Scientist: The target is 50S ribosomal protein L24 from Desulfonatronovibrio hydrogenovorans: MISMKIRQNDKVMIVSGKDKSKIGKVVKILSNDNKVLVEGLNKVKRHVKPNPYKQEQGGIKEIESPVHVSNVRVVCDACANPTKIGYRFTEDGKKIRYCKKCDENF

The starting nanobody, numbered sequentially along its chain, is: QVQLVESGGGLVQAGGSLTLSCVASGRTSSIKMMGWFRQAPGKEREFVAAINPTYGLANYADSVKGRFTISRDDAKNTVYLQMNSLKPEETAVYYCAAKLRITPYTTAEYYDYWGQGTQVTVSS

Modelled complex:
């Protein structure tokens, strides 16, 4: 399995498709599929059945769909650029992420 | 090689609004970030706002978020800072700055070019 570098709550930019250049927060990691859910982005229309117990009529609704990690870039909070993630170790020996464009830690 | 000229400063009552402008000239295609810093008497220069012209990403200091808006007119090479709901403690000289490298945007030492500053005074 390829280890995913993107984590929940990361700010990411969509780099292809209908939401290209849009930015959102990662709300869920789907590591088995190498996909992420990004808040408010990559919506698809689904037919949702009525639910009379909740007094819902159903119909066609927009639902967020997972995005493959190859179609997103993490946005660095320090330099405000979409970037690639590197790894380094602190003096304590912890593995941390850093921005390859500006060299700042996440 | 890049010149920055600020305008729009002045005196305003607390709660009022001002718009600052910064016109860039020279080799402006090399600019990676433009932003605003401010310096009150006796204090360190502090970050206010910056805009990444490539991606249109605006960033703000926490103290001004929600009240200030940075924007850019690419055709005029001009960056604007709309300042609303101004407070007396925001009295300072406001500086336009530009940097040519991809570096942290809140660190004044990474900005290569600076304007002469424009005074903003917010009275009680």
């Amino acid at each position: 399995m390829i280890s995913m570098k993107i984590r929940q709550n990361d700010k990411v930019m969509i780099v292809s498709g209908k939401d290209k250049s849009k930015i959102g927060k990662v709300v869920k990691i789907l590591s088995n599929d190498n996909k992420v859910l990004v808040e408010g982005l990559n919506k698809v229309k689904r037919h949702v059945k009525p639910n009379p117990y909740k007094q819902e009529q159903g119909g066609i609704k927009e639902i967020e769909s997972p995005v493959h990690v190859s179609n997103v870039r993490v946005v660095c909070d320090a330099c405000a650029n979409p970037t690639k993630i590197g790894y380094r170790f602190t003096e304590d020996g912890k593995k941390i992420r850093y921005c390859k464009k500006c060299d700042e830690n996440f | 090689q890049v010149q920055l000229v600020e305008s729009g400063g002045g005196l305003v009552q607390a709660g009022g609004s001002l718009t600052l402008s910064c016109v860039a000239s020279g080799r402006t295609s090399s600019i990676k970030m433009m932003g605003w810093f401010r310096q009150a008497p006796g204090k360190e220069r502090e970050f206010v706002a910056a805009i990444n012209p490539t991606y249109g990403l605006a960033n703000y200091a926490d103290s001004v978020k929600g009240r200030f808006t940075i924007s850019r007119d690419d055709a005029k090479n001009t960056v604007y800072l709309q300042m609303n709901s101004l407070k007396p403690e925001e009295t300072a000289v406001y500086y336009c700055a530009a940097k040519l490298r991809i570096t942290p945007y809140t660190t004044a030492e990474y900005y290569d070019y600076w304007g002469q500053g424009t005074q903003v005074t917010v009275s009680s």

Colleague: Every structure and effect on binding here comes from computation, not experiment.

Scientist: What happens with Asn52 to Tyr and Tyr55 to Val, in the binder's CDR2?

Colleague: Predicted binding is weaker. In the starting design, our reference, Asn52 hydrogen-bonds to the target's Asn81 and Ala80 backbone, while Tyr55 rests against its Met13 and Pro82. The variant cannot be placed reliably, and either mutation could be responsible.

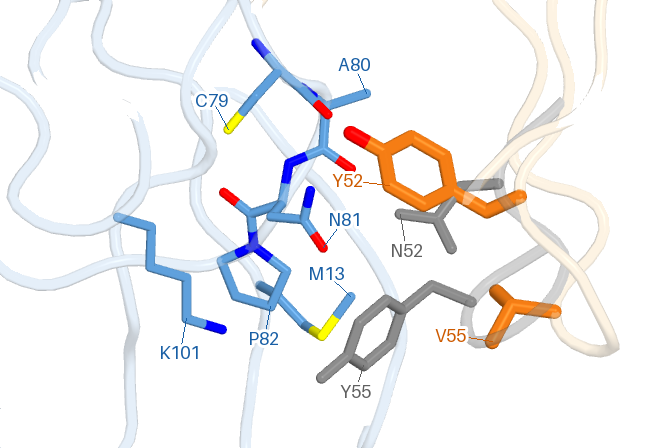
Tyr55 to Val and Asn52 to Tyr, overlaid on the earlier pose near target Met13, Ala80, Asn81 and Pro82, with old side chains gray, new ones orange and target residues blue. In every panel, a dashed line is a polar contact in that particular model; only those that persist from model to model count as bonds in the text.

Scientist: And Thr54 to Asp in CDR2, with Tyr105 to Thr in CDR3?

Colleague: Predicted binding is much stronger, making this the reference. Neither residue at 54 steadily touches the target. Thr105 keeps the backbone-to-backbone hydrogen bond with target Ala78 and the packing on Cys79. It gives up tyrosine's bond to the Asp77 backbone and packing on Ala78 and Ala80, but adds another bond to the Ala78 backbone.

The binder's Met33 and Leu57 now reach Ala80, and Leu57 also meets Val75. A smaller residue at 105 may let the surfaces settle closer, though the two mutations aren't separated.

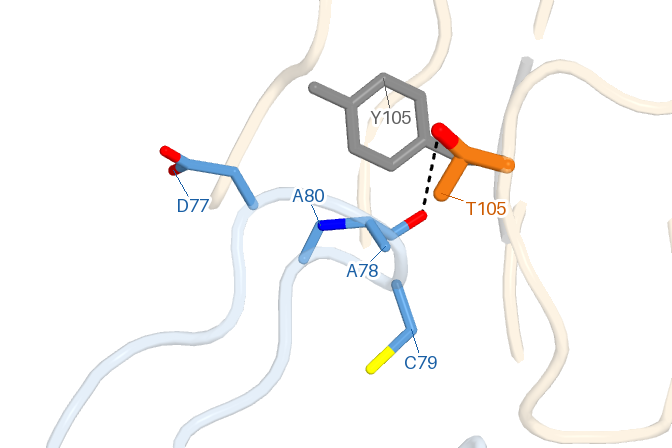
Tyr105 to Thr beside target Asp77, Ala78, Cys79 and Ala80.

Scientist: What about Tyr55 to Asn, with Thr103 to Ser in CDR3?

Colleague: That pair is computed to be strongly unfavorable, with no dependable pose. Thr103 only grazes the target's Ala78, Cys79 and Cys102, so I suspect the loss of the ring at 55 matters more.

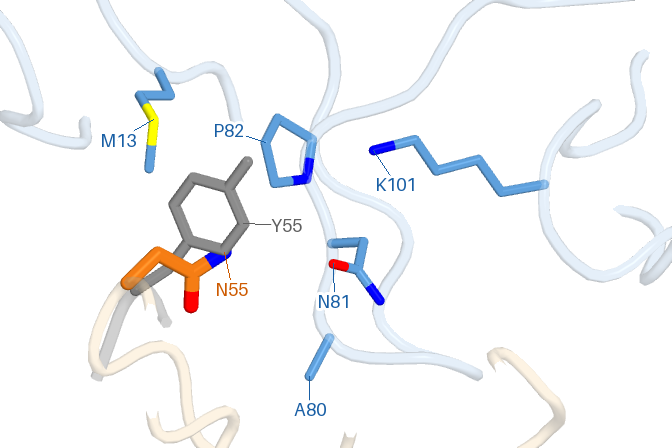
Tyr55 to Asn near target Met13 and Pro82.

Scientist: Suppose Tyr55 goes to Ala, and Ile102 in CDR3 to Met?

Colleague: Predicted binding is far weaker, and the placement is uncertain. In the reference, Ile102 packs against target Cys79, Asn81 and Lys101. Methionine is more flexible and alanine has no ring, so two packing sites may suffer together.

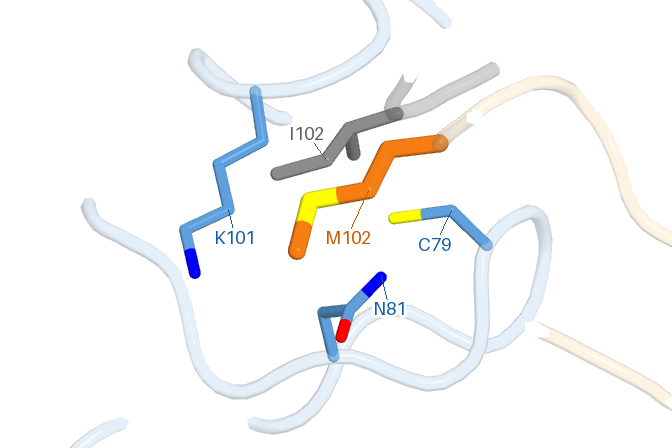
Ile102 to Met near target Cys79, Asn81 and Lys101.

Scientist: How does Tyr55 to Leu do alone?

Colleague: It is computed to be very unfavorable. Leucine still touches the target's Pro82 but misses Met13, and the binder's Leu57 loses contact with Asn81. Being hydrophobic seems insufficient here. Tyrosine's long, flat side chain probably spans both partners in a way leucine cannot.

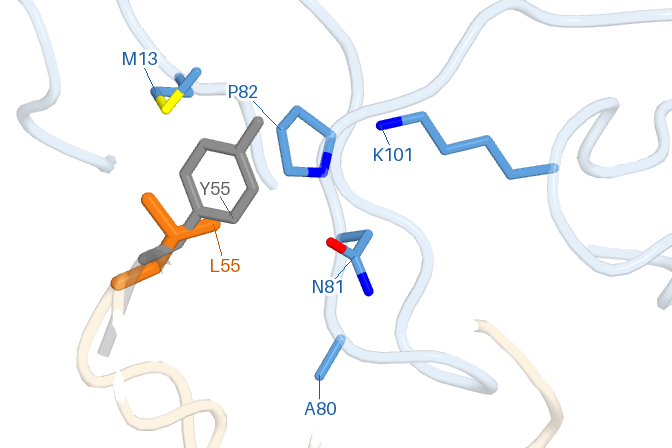
Tyr55 to Leu near target Met13, Asn81 and Pro82.

Scientist: And Asn52 to Tyr alone?

Colleague: Predicted binding is much weaker, and no convincing pose emerges. Asparagine's compact amide can both donate and accept hydrogen bonds, which suits the target's Ala80 backbone and Asn81. A bulky ring probably cannot reproduce that geometry.

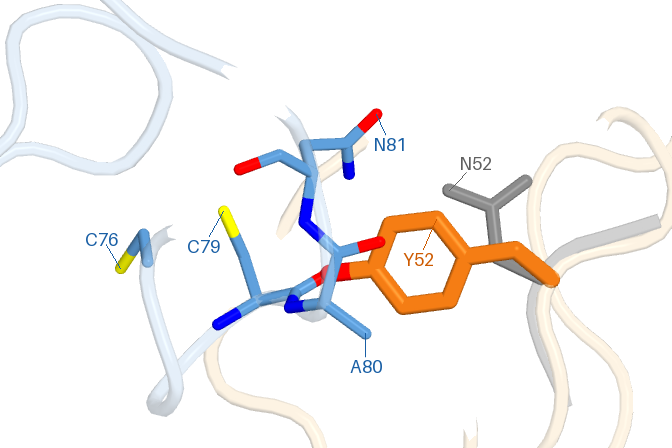
Asn52 to Tyr, overlaid on the earlier pose near target Ala80 and Asn81.

Scientist: What does Leu57 to Ile do in CDR2?

Colleague: It is computed to be favorable and becomes the reference. Isoleucine keeps the packing against Ile23, Val75 and Ala80 on the target's strands, and drops the contact with Asn81. Branching nearer the backbone may suit this hydrophobic patch, but the contacts alone don't explain the gain.

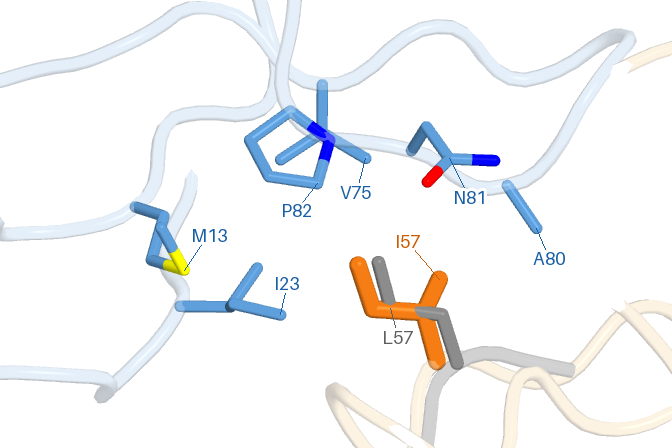
Leu57 to Ile near target Ile23, Val75, Ala80 and Asn81.

Scientist: How about Tyr55 to Arg with Ile102 to Tyr?

Colleague: Predicted binding is far weaker, without a trustworthy pose. Arginine brings charge to a position that faces the target's nonpolar Met13 and Pro82, and tyrosine may be too bulky beside its Cys79 and Lys101. Their effects can't be separated.

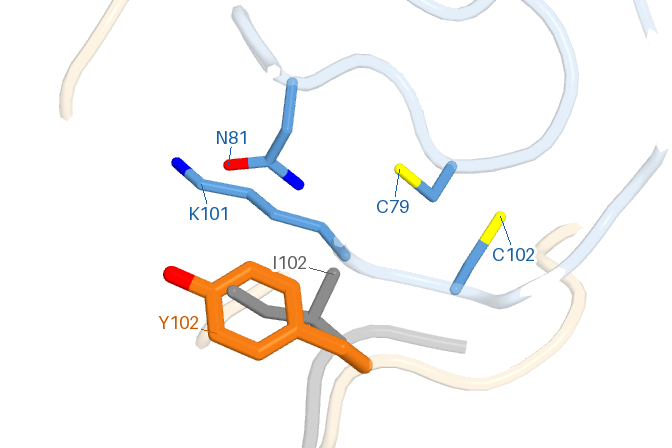
Ile102 to Tyr, overlaid on the earlier pose near target Cys79, Asn81 and Lys101.

Scientist: And Tyr55 to Leu with Pro104 to Tyr in CDR3?

Colleague: The combination is computed to be highly unfavorable, and its pose is unresolved. The binder's Pro104 packs on the target's Glu104 and may stiffen CDR3. Leu55 is already costly alone, so we learn little about the proline.

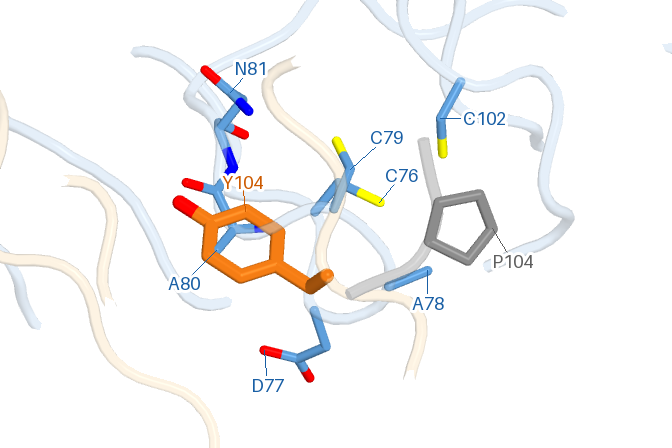
Pro104 to Tyr, overlaid on the earlier pose near target Asp77, Ala78 and Cys79.

Scientist: What about just Ile102 to Lys?

Colleague: Predicted binding is much weaker, with no reliable placement. Isoleucine offers a compact nonpolar surface to the target's Cys79, Asn81 and Lys101. A flexible lysine probably packs less well, and its charge may be repelled by Lys101.

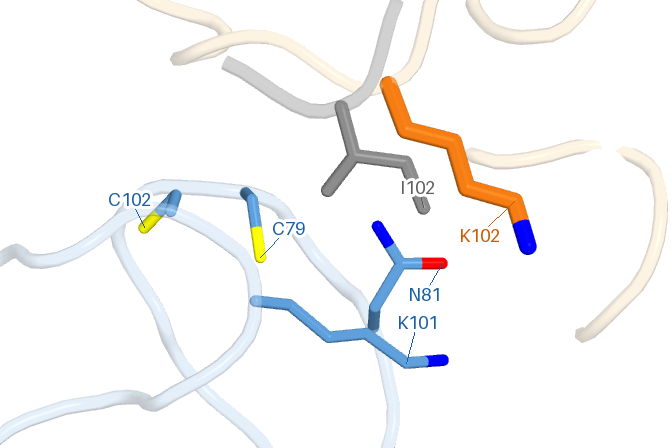
Ile102 to Lys near target Cys79, Asn81 and Lys101.

Scientist: What does Met33 to Ser do in CDR1?

Colleague: Predicted binding is weaker. Methionine reaches the target's Ala80, whereas the short serine makes no lasting contact. The binder's Ile102 also loses its packing on Asn81, so Met33 may help support the surrounding interface.

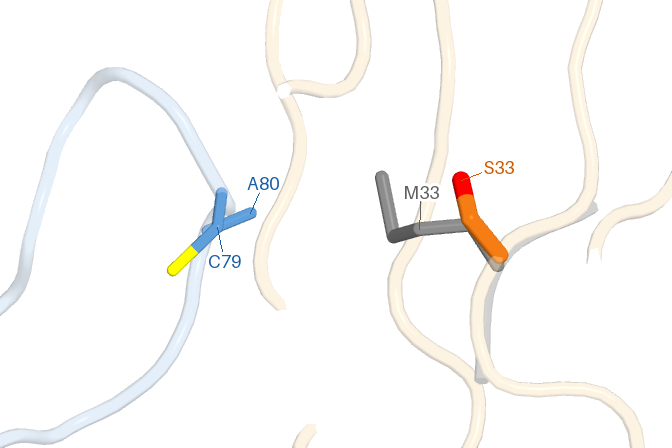
Met33 to Ser near target Cys79 and Ala80.

Scientist: Take Asn52 to Leu together with Tyr55 to Gln.

Colleague: That is computed to be strongly unfavorable, and the pose is in doubt. Leucine is close to asparagine in size, but its side chain cannot hydrogen-bond to target Ala80 or Asn81. Glutamine puts an amide where a ring covers Met13 and Pro82. Both are plausible mismatches.

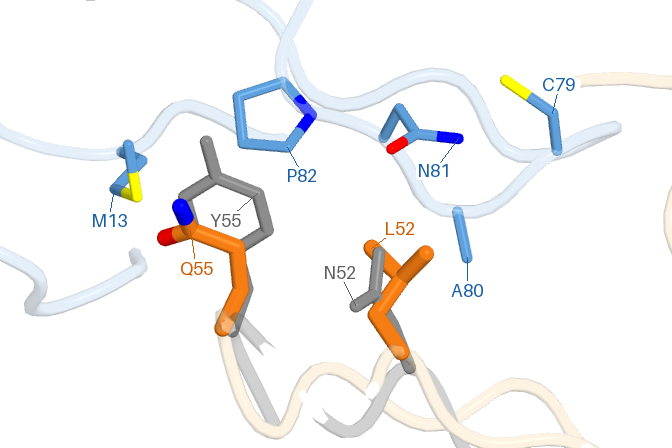
Asn52 to Leu and Tyr55 to Gln near target Met13, Ala80, Asn81 and Pro82.

Scientist: And Tyr55 to Leu with Ile57 to Asn?

Colleague: Predicted binding is far weaker, with no clear pose. A polar asparagine seems ill suited to the target's Ile23, Val75 and Ala80, but Leu55 could account for the loss by itself.

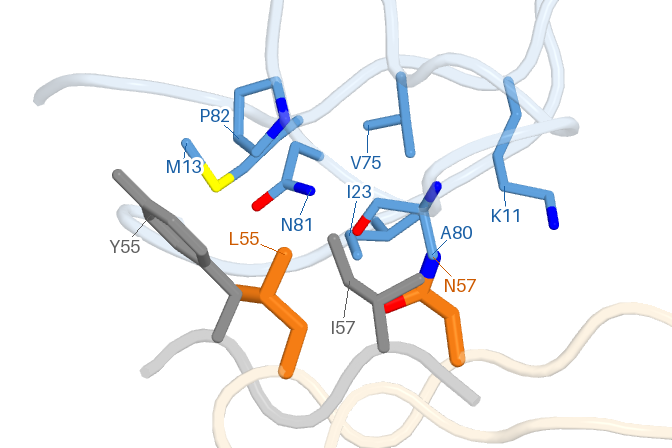
Ile57 to Asn and Tyr55 to Leu near target Met13, Ile23, Val75 and Pro82.

Scientist: What about Asn52 to Ser and Tyr55 to Thr?

Colleague: They are computed to be very unfavorable together, and the binder can't be positioned with confidence. Serine may be too short to bridge the target's Ala80 and Asn81, and threonine too small to cover Met13 and Pro82.

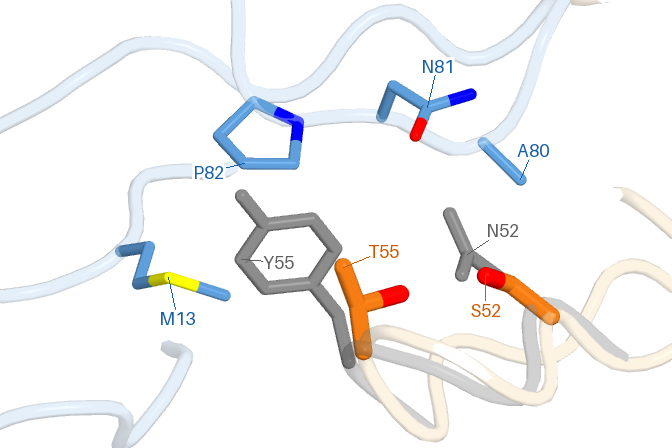
Tyr55 to Thr and Asn52 to Ser near target Met13, Ala80, Asn81 and Pro82.

Scientist: How do Thr103 to Ser and Thr106 to Arg fare in CDR3?

Colleague: Predicted binding is stronger, and the reference now carries both. Ser103 brushes the same target residues as threonine. Thr106 has no stable contact, but the longer, positive arginine forms a salt bridge with Asp77, in a target loop, and hydrogen-bonds to its backbone. That likely explains the gain, although neither mutation is tested alone.

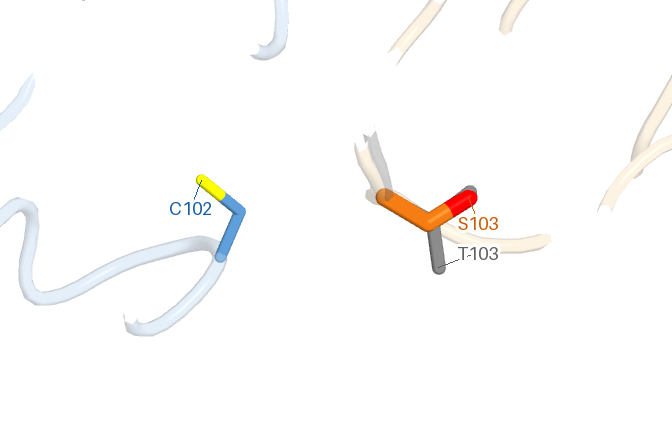
Thr103 to Ser near target Cys102.

Scientist: What if Thr105 goes back to Tyr?

Colleague: The reversal is computed to be unfavorable. Tyrosine regains its packing on target Ala78 and Ala80 and its bond to the Asp77 backbone, but loses threonine's extra bond to Ala78. The binder's Arg106 also loses both links to Asp77. The ring seems to make its own contacts at its neighbor's expense.

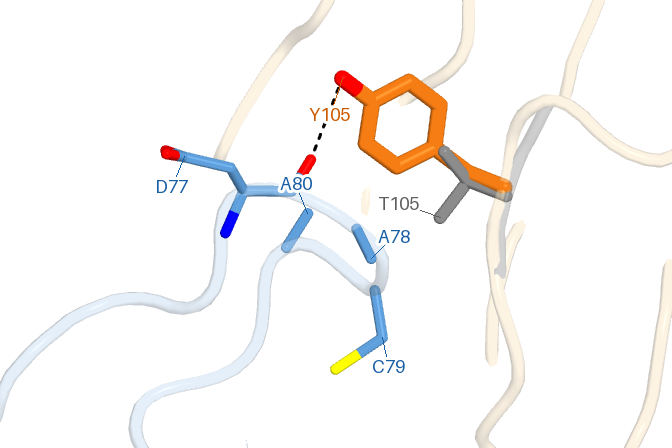
Thr105 to Tyr beside target Asp77, Ala78, Cys79 and Ala80.

Scientist: And Tyr55 to Met with Arg106 to Lys?

Colleague: Predicted binding is much weaker. Like leucine, Met55 touches the target's Pro82 but not Met13. Lys106 keeps the positive charge yet has no steady hold on Asp77, perhaps because it lacks arginine's reach and multiple hydrogen-bond donors. Either loss could contribute.

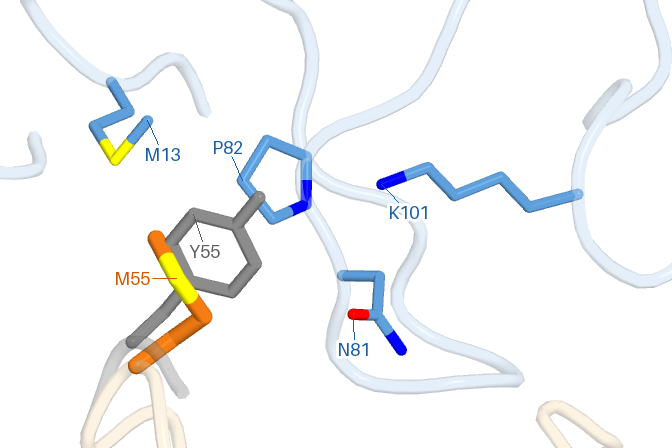
Tyr55 to Met near target Met13 and Pro82.

Scientist: What about Ile57 back to Leu, with Pro104 to Arg?

Colleague: This variant is computed to be strongly unfavorable. Leu57 regains contact with target Asn81, and the binder's Arg104 adds a salt bridge to the target's Glu104. However, the binder's Thr105 stops packing on Cys79, and Arg106 loses both links to Asp77. Removing proline may reshape CDR3 at a cost the new bridge can't repay, though leucine also fares worse than isoleucine in the earlier comparison.

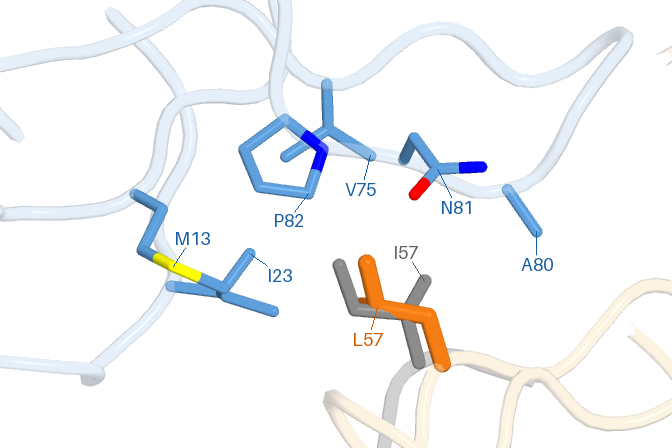
Ile57 to Leu near target Ile23, Val75, Ala80 and Asn81.

Scientist: And Tyr55 to Met with Arg106 to Gly?

Colleague: Predicted binding is far weaker, with no credible pose. Glycine has no side chain to pair with the target's Asp77, and methionine again replaces the ring at 55, so both sites are probably compromised.

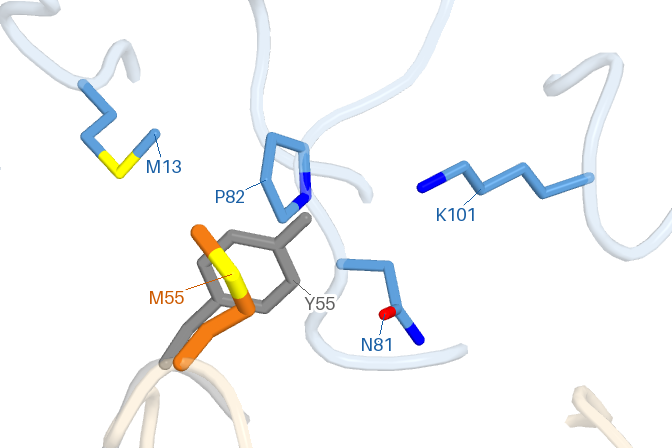
Tyr55 to Met near target Met13, Asn81 and Pro82.

Scientist: Which design is best overall?

Colleague: The one carrying Thr54 to Asp, Leu57 to Ile, Thr103 to Ser, Tyr105 to Thr and Thr106 to Arg. Its predicted binding is much stronger than the starting design's, with moderate confidence in the modelled interface. Its sequence is: QVQLVESGGGLVQAGGSLTLSCVASGRTSSIKMMGWFRQAPGKEREFVAAINPDYGIANYADSVKGRFTISRDDAKNTVYLQMNSLKPEETAVYYCAAKLRISPTRTAEYYDYWGQGTQVTVSS

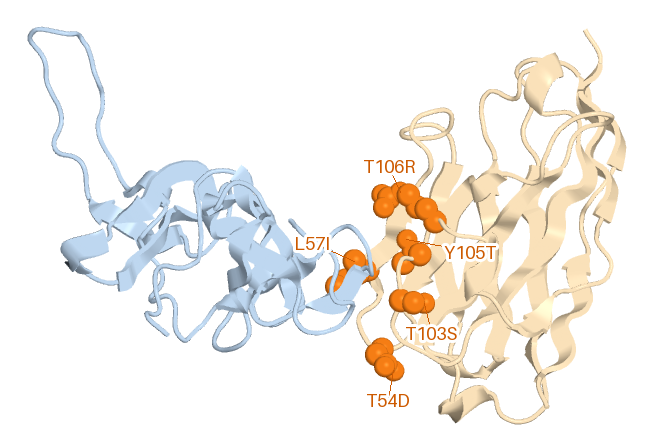
The whole final complex, with the target pale blue, the binder pale orange and side chains that differ from the start as orange spheres.

Scientist: So what does this target want from a binder?

Colleague: The predictions favor nonpolar packing on its strands: the binder's Tyr55 across Met13 and Pro82, Ile57 against Ile23, Val75 and Ala80, and Met33 reaching Ala80. A compact amide at 52 supplies hydrogen bonds to the Ala80 backbone and Asn81.

Along the target's loops, they favor the binder's hydrophobic Ile102 against Cys79 and Lys101, a small Thr105 bonding to the Ala78 backbone, and Arg106 pairing with Asp77, whose backbone also bonds to the binder's Asn59. Pro104 seems worth keeping, while the value of the binder's Asp54 and Ser103 is unresolved.

They argue against replacing Tyr55 with any of the nonaromatic residues tried, putting tyrosine at 52 or 105, shortening 33 to serine, or placing lysine at 102. A new contact is also a doubtful bargain when it comes with the loss of Arg106's hold on Asp77.